Mutating a minibinder against a penicillin-binding C-terminal domain

The target is a penicillin-binding C-terminal domain-containing protein from Neisseriaceae.

Target sequence: MNREIVRKEDRRARLHKHFRGSLSQGKSKPQQINLRAGKHYPFFADCSRQCNNINLTLLRDGRTLIADTDPHASPMFGWYARQSGQYTLTLTMPNCIDRVCDYSIQVFEGSQKIL

Starting binder sequence: NLFEEAKANIEEMLGSGVPLGKDAFRAKKILMLLEEAKKRGKFSDEDKKQITVLFDLYLKFKALVRNQ

The two are predicted to dock like this:
């Protein structure tokens, strides 16, 4: 789904990183991701039906660069990397009806701004 | 047929050339999900809520265009 939409907008885009996992209500999971200066990165997260809200945040050096904290099960944003190196990508799950809820994060790398 | 009306509205919006950011991606994703639900023959209550979201996105677009 996300790949199909991204590639219609940027045919050179490729999946850069895919994170999968599970969280219980109120928990967060930080991930490390390397980005290359000069590239555009669309970020997408999704969670299961028993999860109606997840937050996605991109950080570097302890500072928030961009976030989607709107009350959606499918946050998204784009980032143009001005610096190569390691960034932190944090998913937070404020609500989860089951014992755990599954999540997926897809990060694409492309040549043009689509978000 | 509310879905077909919402779809036509979103196609107009997406074809407008107006920069829509996240709203364009949300609209495309909702349309794809609803097309799959249509192929399965029935809209759930959640699908019907998503049709309403498409109408809301279109109204936001029309307001944006009017204010330019």
């Amino acid at each position: 789904m996300n790949r199909e939409i991204v590639r219609k907008e940027d045919r050179r885009a490729r999946l850069h990183k895919h994170f999968r996992g599970s969280l219980s209500q109120g928990k967060s999971k930080p991930q490390q991701i390397n980005l290359r200066a000069g590239k555009h990165y669309p970020f997408f997260a999704d969670c299961s039906r028993q999860c109606n809200n997840i937050n996605l945040t991109l950080l570097r050096d302890g500072r928030t660069l961009i976030a989607d904290t709107d009350p959606h099960a499918s946050p998204m944003f784009g980032w143009y990397a001005r610096q190569s190196g390691q960034y932190t990508l944090t998913l937070t799950m404020p609500n989860c009806i089951d014992r755990v809820c599954d999540y997926s994060i897809q990060v694409f790398e492309g040549s043009q701004k689509i978000l | 047929n509310l879905f077909e009306e919402a779809k036509a509205n979103i196609e107009e919006m997406l074809g407008s050339g107006v920069p829509l950011g996240k709203d364009a991606f949300r609209a495309k994703k909702i349309l794809m999900l609803l097309e799959e639900a249509k192929k399965r023959g029935k809209f759930s209550d959640e699908d019907k809520k998503q049709i309403t979201v498409l109408f809301d996105l279109y109204l936001k677009f029309k307001a944006l265009v009017r204010n330019q």

Every structure and binding outcome here is a prediction from a modeled interface, not a measurement.

Problem: Would lysine in place of binder Phe25 give a better binder than the starting design?

Solution: No, it is predicted to be far worse. Phe25, on the binder's second helix, rests against target Ile5, Val6, Glu9, Phe44, Met76, Ile114 and Leu115. With lysine, no reliable complex emerges, probably because this largely nonpolar patch is a costly place to bury a charge. The starting design remains the incumbent, the best design so far, on which each variant is built.

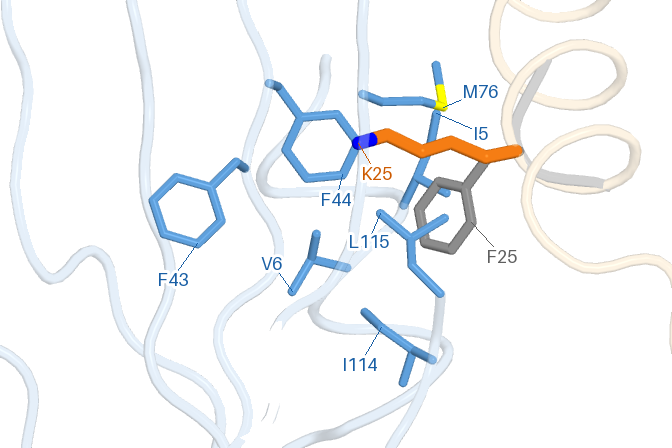
Lysine (orange) in place of binder Phe25 (gray), overlaid on the earlier pose, with target residues (blue) including Ile5, Phe44 and Met76. Dashes in these pictures mark polar contacts in a single prediction; some don't hold up in repeat predictions, and the text doesn't count them.

Problem: Does the variant with arginine in place of binder Lys49 show enhanced affinity over the incumbent?

Solution: No, its predicted affinity is comparable. The mutation conserves a positive charge on the third helix, and neither side chain keeps a lasting contact with the target. The incumbent stands.

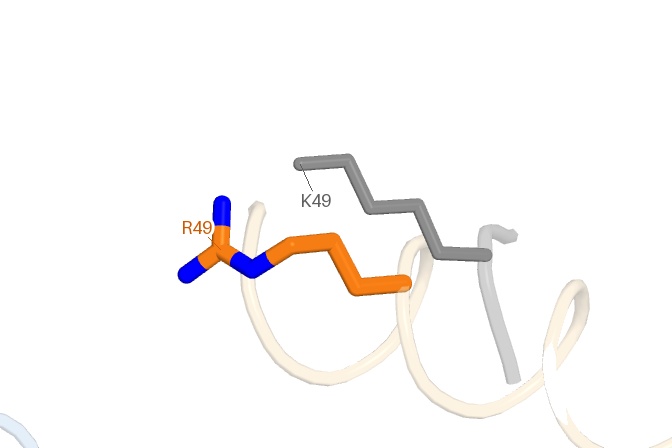
Arginine in place of binder Lys49, with no target residue near enough to show.

Problem: How would glutamine in place of binder Gly21 change the interaction with the target?

Solution: It is predicted to change little. Glycine, on the second helix, makes no consistent contact, whereas glutamine hydrogen-bonds to the backbone of target Lys113 and lies against Ile114 and Leu115. These additions bring no clear benefit, so the variant is set aside.

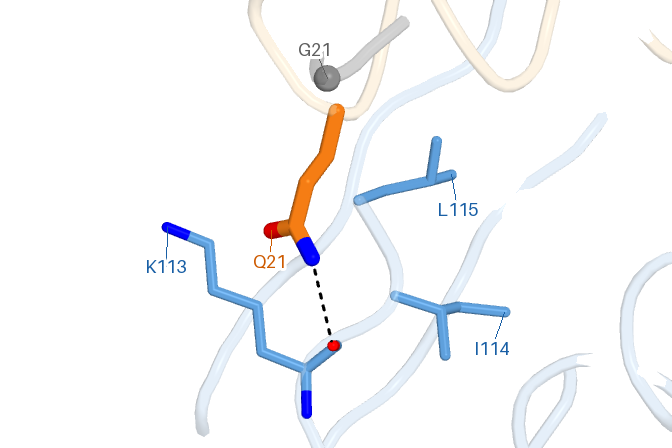
Glutamine in place of binder Gly21, beside target Lys113, Ile114 and Leu115.

Problem: Does the variant with glutamate in place of binder Phe25 bind less or more avidly than the incumbent?

Solution: Far less avidly, by prediction. The ring's packing gives way to a complex that cannot be modeled with confidence. A carboxylate presumably suits the nonpolar patch poorly, and target Glu9 may also repel it. The incumbent is unchanged.

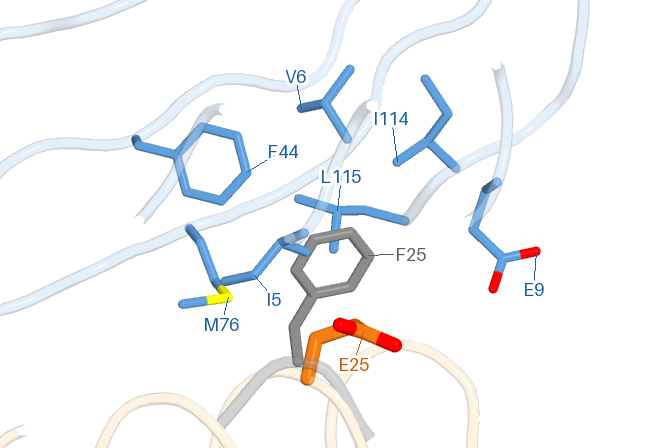
Glutamate in place of binder Phe25, near target Ile5, Glu9, Phe44 and Met76.

Problem: True or false: aspartate in place of binder Phe25 weakens binding.

Solution: True, predicted binding is far weaker, and again the binder has no dependable placement. Charges of both signs fail where phenylalanine packs, which suggests that the main penalty is stripping water from a charged group. The variant is dropped.

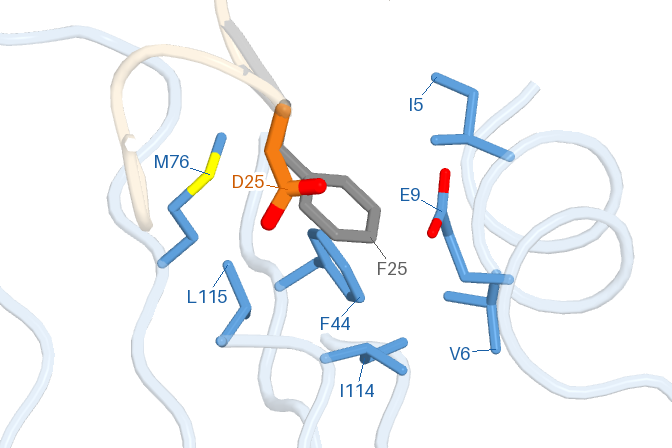
Aspartate in place of binder Phe25, overlaid on the earlier pose, near target Ile5, Glu9, Phe44 and Met76.

Problem: Would arginine in place of Glu46, arginine in place of Lys49 and tryptophan in place of Gln50, all on the binder's third helix, give a better binder?

Solution: Yes, it is predicted to be far better. None of the old residues engages the target steadily. Now binder Arg46 hydrogen-bonds to the backbone of target Cys47, Ser48 and Cys51 and leans on target Arg49 and Ala73. Binder Arg49 meets target Asn52, and binder Trp50 covers target His72, Ala73 and Ser74. Elsewhere, binder Arg26 gains a salt bridge to target Asp70 and binder Lys29 reaches target Ser74 and Met76, while binder Phe25 leaves target Val6 and Phe44.

Arginine offers several hydrogen-bond donors and tryptophan a broad packing face, so together they plausibly make this helix another anchor. The credit belongs to the set, although Arg49 alone makes little difference. All three mutations enter the new incumbent.

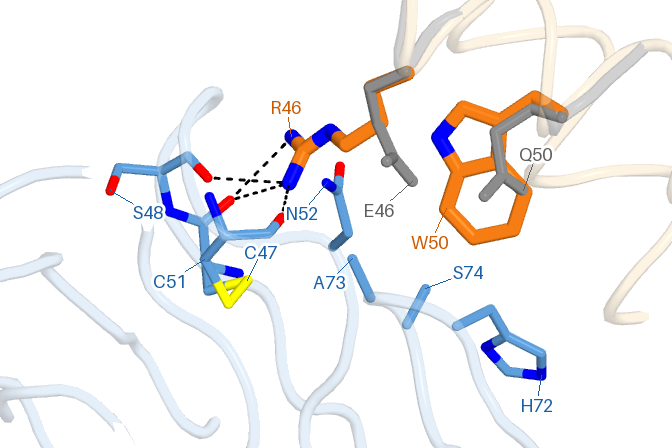
Arginine in place of binder Glu46 and tryptophan in place of Gln50, with the old binder overlaid on the new pose, near target Cys47, Ser48, Cys51, His72 and Ala73.

Problem: Does a binder with asparagine in place of Arg26, tyrosine in place of Arg46 and leucine in place of Trp50 show enhanced affinity?

Solution: No, predicted affinity is greatly diminished, with no trustworthy bound arrangement. In the incumbent, Arg26 on the second helix forms salt bridges with target Asp68 and Asp70 and hydrogen bonds with His72 and Ser74. Asparagine lacks that charge and reach, tyrosine is unlikely to reproduce binder Arg46's bonds to the target backbone, and leucine offers less surface than tryptophan. Their effects cannot be separated, and none is kept.

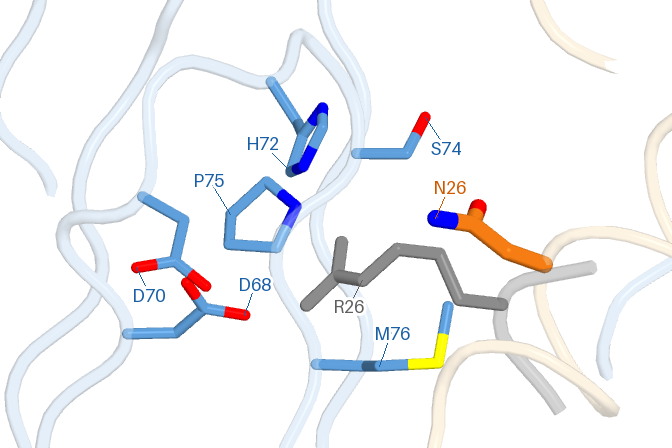
Asparagine in place of binder Arg26, near target Asp68, Asp70, His72 and Ser74.

Problem: How would valine in place of binder Phe25 change the interaction?

Solution: It is predicted to strengthen it. The incumbent's phenylalanine touches target Ile5, Glu9, Ile114 and Leu115, while valine nestles against Phe44, Met76 and Leu115. Binder Lys22 also reaches target Leu115, though binder Arg26 loses its salt bridge to target Asp70 and its packing against His72. The patch appears to need nonpolar character without requiring an aromatic ring. Val25 is carried forward.

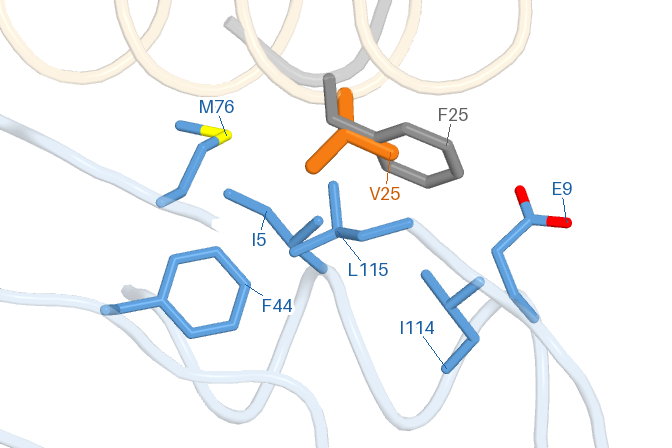
Valine in place of binder Phe25, among target Ile5, Glu9, Phe44, Met76, Ile114 and Leu115.

Problem: Does the variant with phenylalanine in place of binder Leu33 bind less or more avidly?

Solution: About equally avidly, as modeled. Either side chain at this second-helix position sits against target Met1, so the ring finds no new partner. Binder Arg26 regains packing with target His72, but binder Lys22 leaves target Leu115 and binder Lys29 leaves target Ser74 and Met76. Leu33 stays.

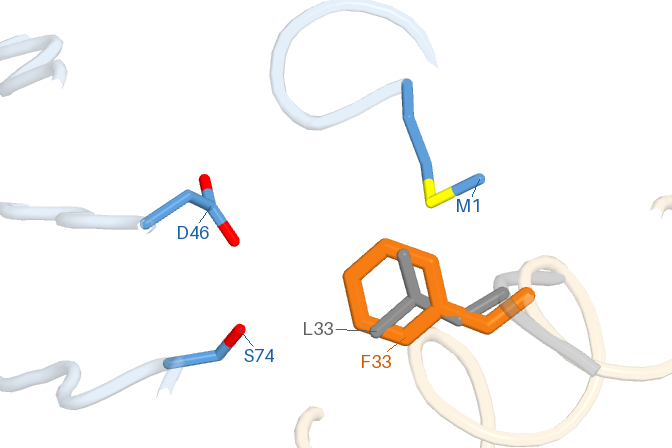
Phenylalanine in place of binder Leu33, with target Met1, Asp46 and Ser74.

Problem: True or false: isoleucine in place of binder Glu36 weakens binding.

Solution: True, binding is expected to be far weaker, and no convincing complex forms. Glu36, on the second helix, only grazes target Met1, so its contacts do not explain so large a loss. The incumbent keeps glutamate.

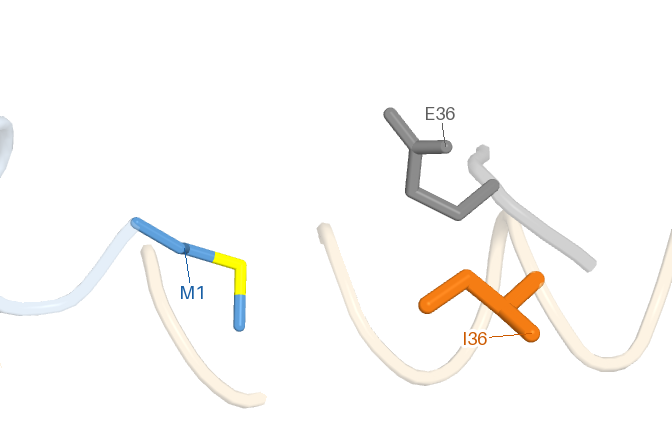
Isoleucine in place of binder Glu36, near target Met1.

Problem: Would proline in place of binder Val25, glutamine in place of binder Asp47 and glutamine in place of binder Arg49 give a better binder?

Solution: No, the prediction is a far worse one whose position on the target is uncertain. In the incumbent, Val25 fits against target Phe44, Met76 and Leu115, binder Arg49 hydrogen-bonds to target Asn52, and Asp47 has no regular partner. Proline lacks a backbone hydrogen-bond donor and may disturb the second helix, but this variant does not isolate it. All three mutations are discarded.

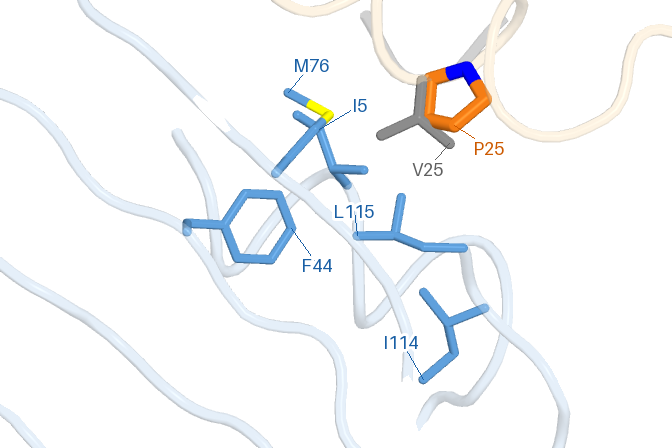
Proline in place of binder Val25, near target Phe44, Met76 and Leu115.

Problem: Does the variant with aspartate in place of binder Lys29 show enhanced affinity?

Solution: No, computed affinity falls sharply, and the binder cannot be placed reliably. From the second helix, Lys29 runs along target Met1, Ile5 and Met76, hydrogen-bonds to Asn2 and Ser74, and forms a salt bridge with Asp46. Aspartate is probably too short for that packing and would bring a like charge toward target Asp46. Lys29 is retained.

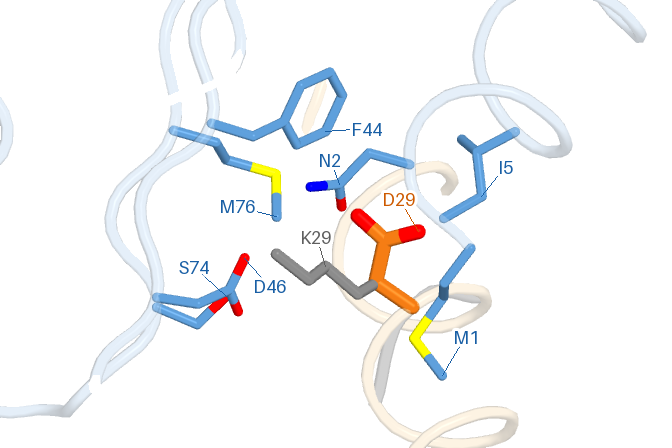
Aspartate in place of binder Lys29, overlaid on the earlier pose, near target Met1, Asn2, Asp46 and Met76.

Problem: How would threonine in place of binder Trp50 change the interaction?

Solution: It is predicted to weaken it greatly. Tryptophan spans target His72, Ala73 and Ser74, whereas threonine merely brushes His72. Binder Lys22 also loses its hold on target Asp68 and Met76. New contacts from binder Glu36 to target Met1, and from binder Asp45 and Arg46 to target Asn52, do not compensate. This single mutation suggests that the broad indole ring matters, and Trp50 stays.

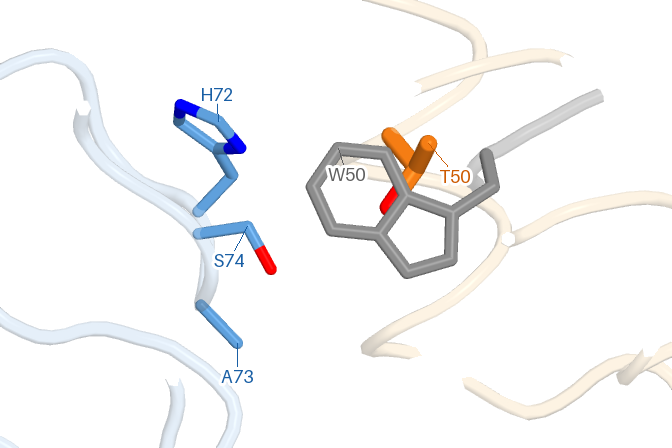
Threonine in place of binder Trp50, beside target His72, Ala73 and Ser74.

Problem: Does a binder with glutamine in place of Lys22, leucine in place of Arg26 and lysine in place of Ser44 bind less or more avidly?

Solution: Far less avidly, according to the prediction. Lys22 and Arg26, both on the second helix, each form a salt bridge with target Asp68. Glutamine only skims target Met76, and leucine simply rests on target His72. In the binder's loop, Ser44 lightly touches target Arg49, while lysine finds no stable partner. The binder shifts, parting its Val25 from target Phe44, its Lys28 from target Glu9 and its Met32 from target Ile5. Removing both positive charges near Asp68 may contribute, though no mutation is isolated. The incumbent holds.

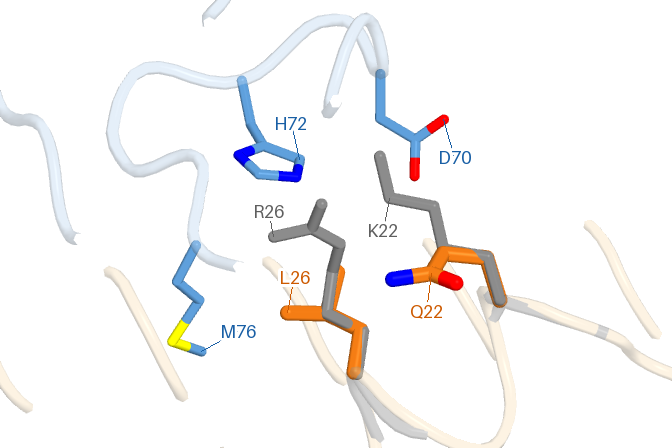
Leucine in place of binder Arg26 and glutamine in place of Lys22, with the old binder overlaid on the new pose, near target Asp70, His72 and Met76.

Problem: True or false: alanine in place of binder Asp47 weakens binding.

Solution: False, predicted binding becomes stronger. Neither residue at this third-helix position contacts the target consistently, so the effect seems indirect. Binder Lys29 gains packing with target Phe44, binder Ile30 meets target Met76, and binder Asp45 hydrogen-bonds to target Asn52, while binder Lys22 releases target Asp68 and Met76. Alanine's greater preference for helices may help, but the contacts do not settle the cause. Ala47 joins the incumbent.

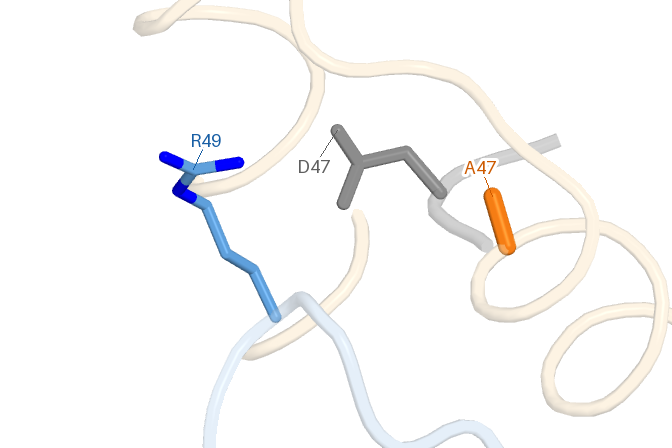
Alanine in place of binder Asp47, with target Arg49.

Problem: Would glutamine in place of binder Gly21 give a better binder than the present incumbent?

Solution: Yes, it is predicted to be better. Where glycine has no lasting contact, glutamine hydrogen-bonds to target Glu9 and lies against Ile114. In the starting design, the same mutation bonds to the backbone of target Lys113 and brings no clear gain, so its value apparently depends on the surrounding design. Gln21 is adopted.

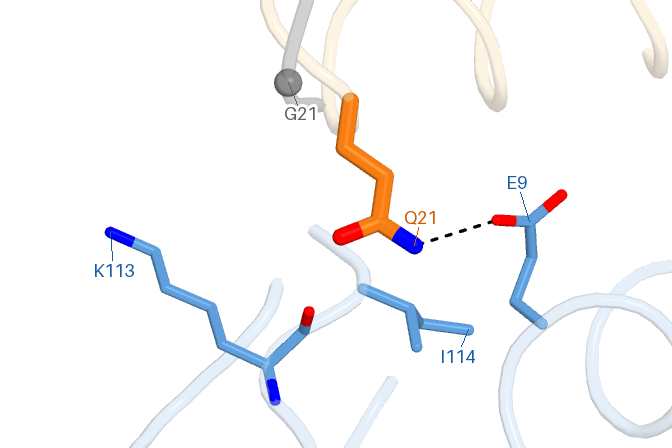
Glutamine in place of binder Gly21, beside target Glu9, Lys113 and Ile114.

Problem: Does the variant with lysine in place of binder Met32 show enhanced affinity?

Solution: No, modeled affinity is much diminished, and no credible bound structure results. Met32, on the second helix, presses against target Met1 and Ile5. Lysine is also long and flexible, but its charged tip probably suits these nonpolar partners poorly. Methionine remains.

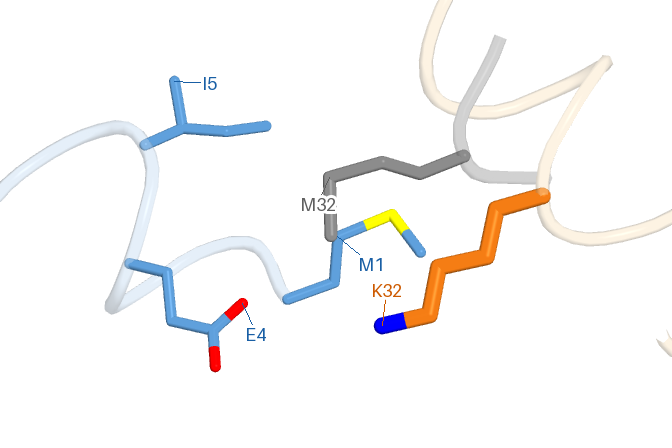
Lysine in place of binder Met32, near target Met1, Glu4 and Ile5.

Problem: How would tyrosine in place of binder Val53 change the interaction?

Solution: It is expected to leave it about the same. Valine, on the third helix, touches target His72. Tyrosine keeps that contact and extends to target Asp70, while binder Arg46 loses packing with target Cys51. The larger side chain brings no net advantage and is not adopted.

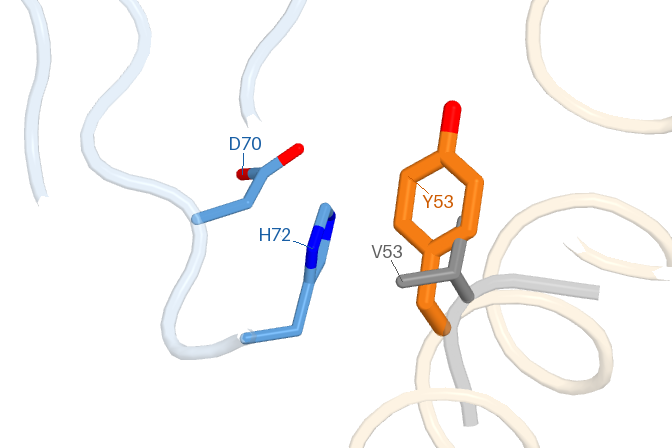
Tyrosine in place of binder Val53, beside target Asp70 and His72.

The best design overall carries glutamine in place of Gly21, valine in place of Phe25, arginine in place of Glu46, alanine in place of Asp47, arginine in place of Lys49 and tryptophan in place of Gln50. Its interface is modeled with confidence, and it is predicted to bind far better than the starting design.

Final binder sequence: NLFEEAKANIEEMLGSGVPLQKDAVRAKKILMLLEEAKKRGKFSDRAKRWITVLFDLYLKFKALVRNQ

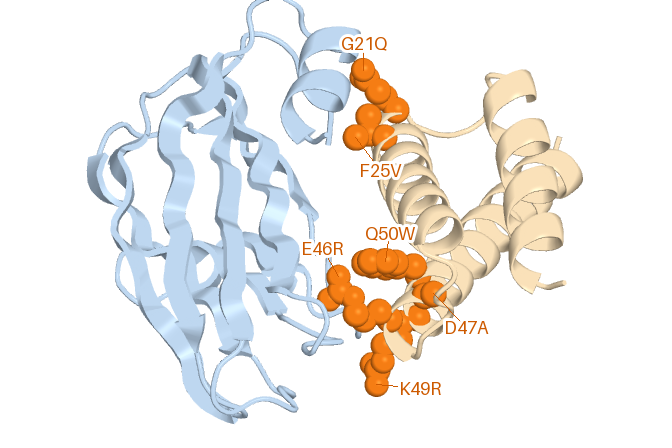
The final complex, with the target pale blue, the binder pale orange and side chains that differ from the start as orange spheres.

The predictions favor a binder that engages this target with two helices. On the binder's second helix, they favor a nonpolar residue at position 25, with valine ahead of phenylalanine, and methionine at 32 against target Met1 and Ile5. Lysine at 29 combines packing with a salt bridge to target Asp46, and glutamine at 21 helps in a setting where it reaches target Glu9. Binder Arg26 is prudent to keep, although it is only replaced alongside other mutations.

On the third helix, the predictions favor arginines at 46 and 49 together with tryptophan at 50. Arg46 supplies hydrogen bonds to the target backbone at Cys47, Ser48 and Cys51, and Trp50 lays a broad ring over target His72 and Ala73. Alanine is preferred to aspartate at binder position 47.

The binder changes to avoid are a charge at 25, aspartate at 29, lysine at 32, isoleucine at 36, a small residue such as threonine at 50, and probably proline within the second helix. The aromatic side chains tried at 33 and 53 add bulk without a predicted gain.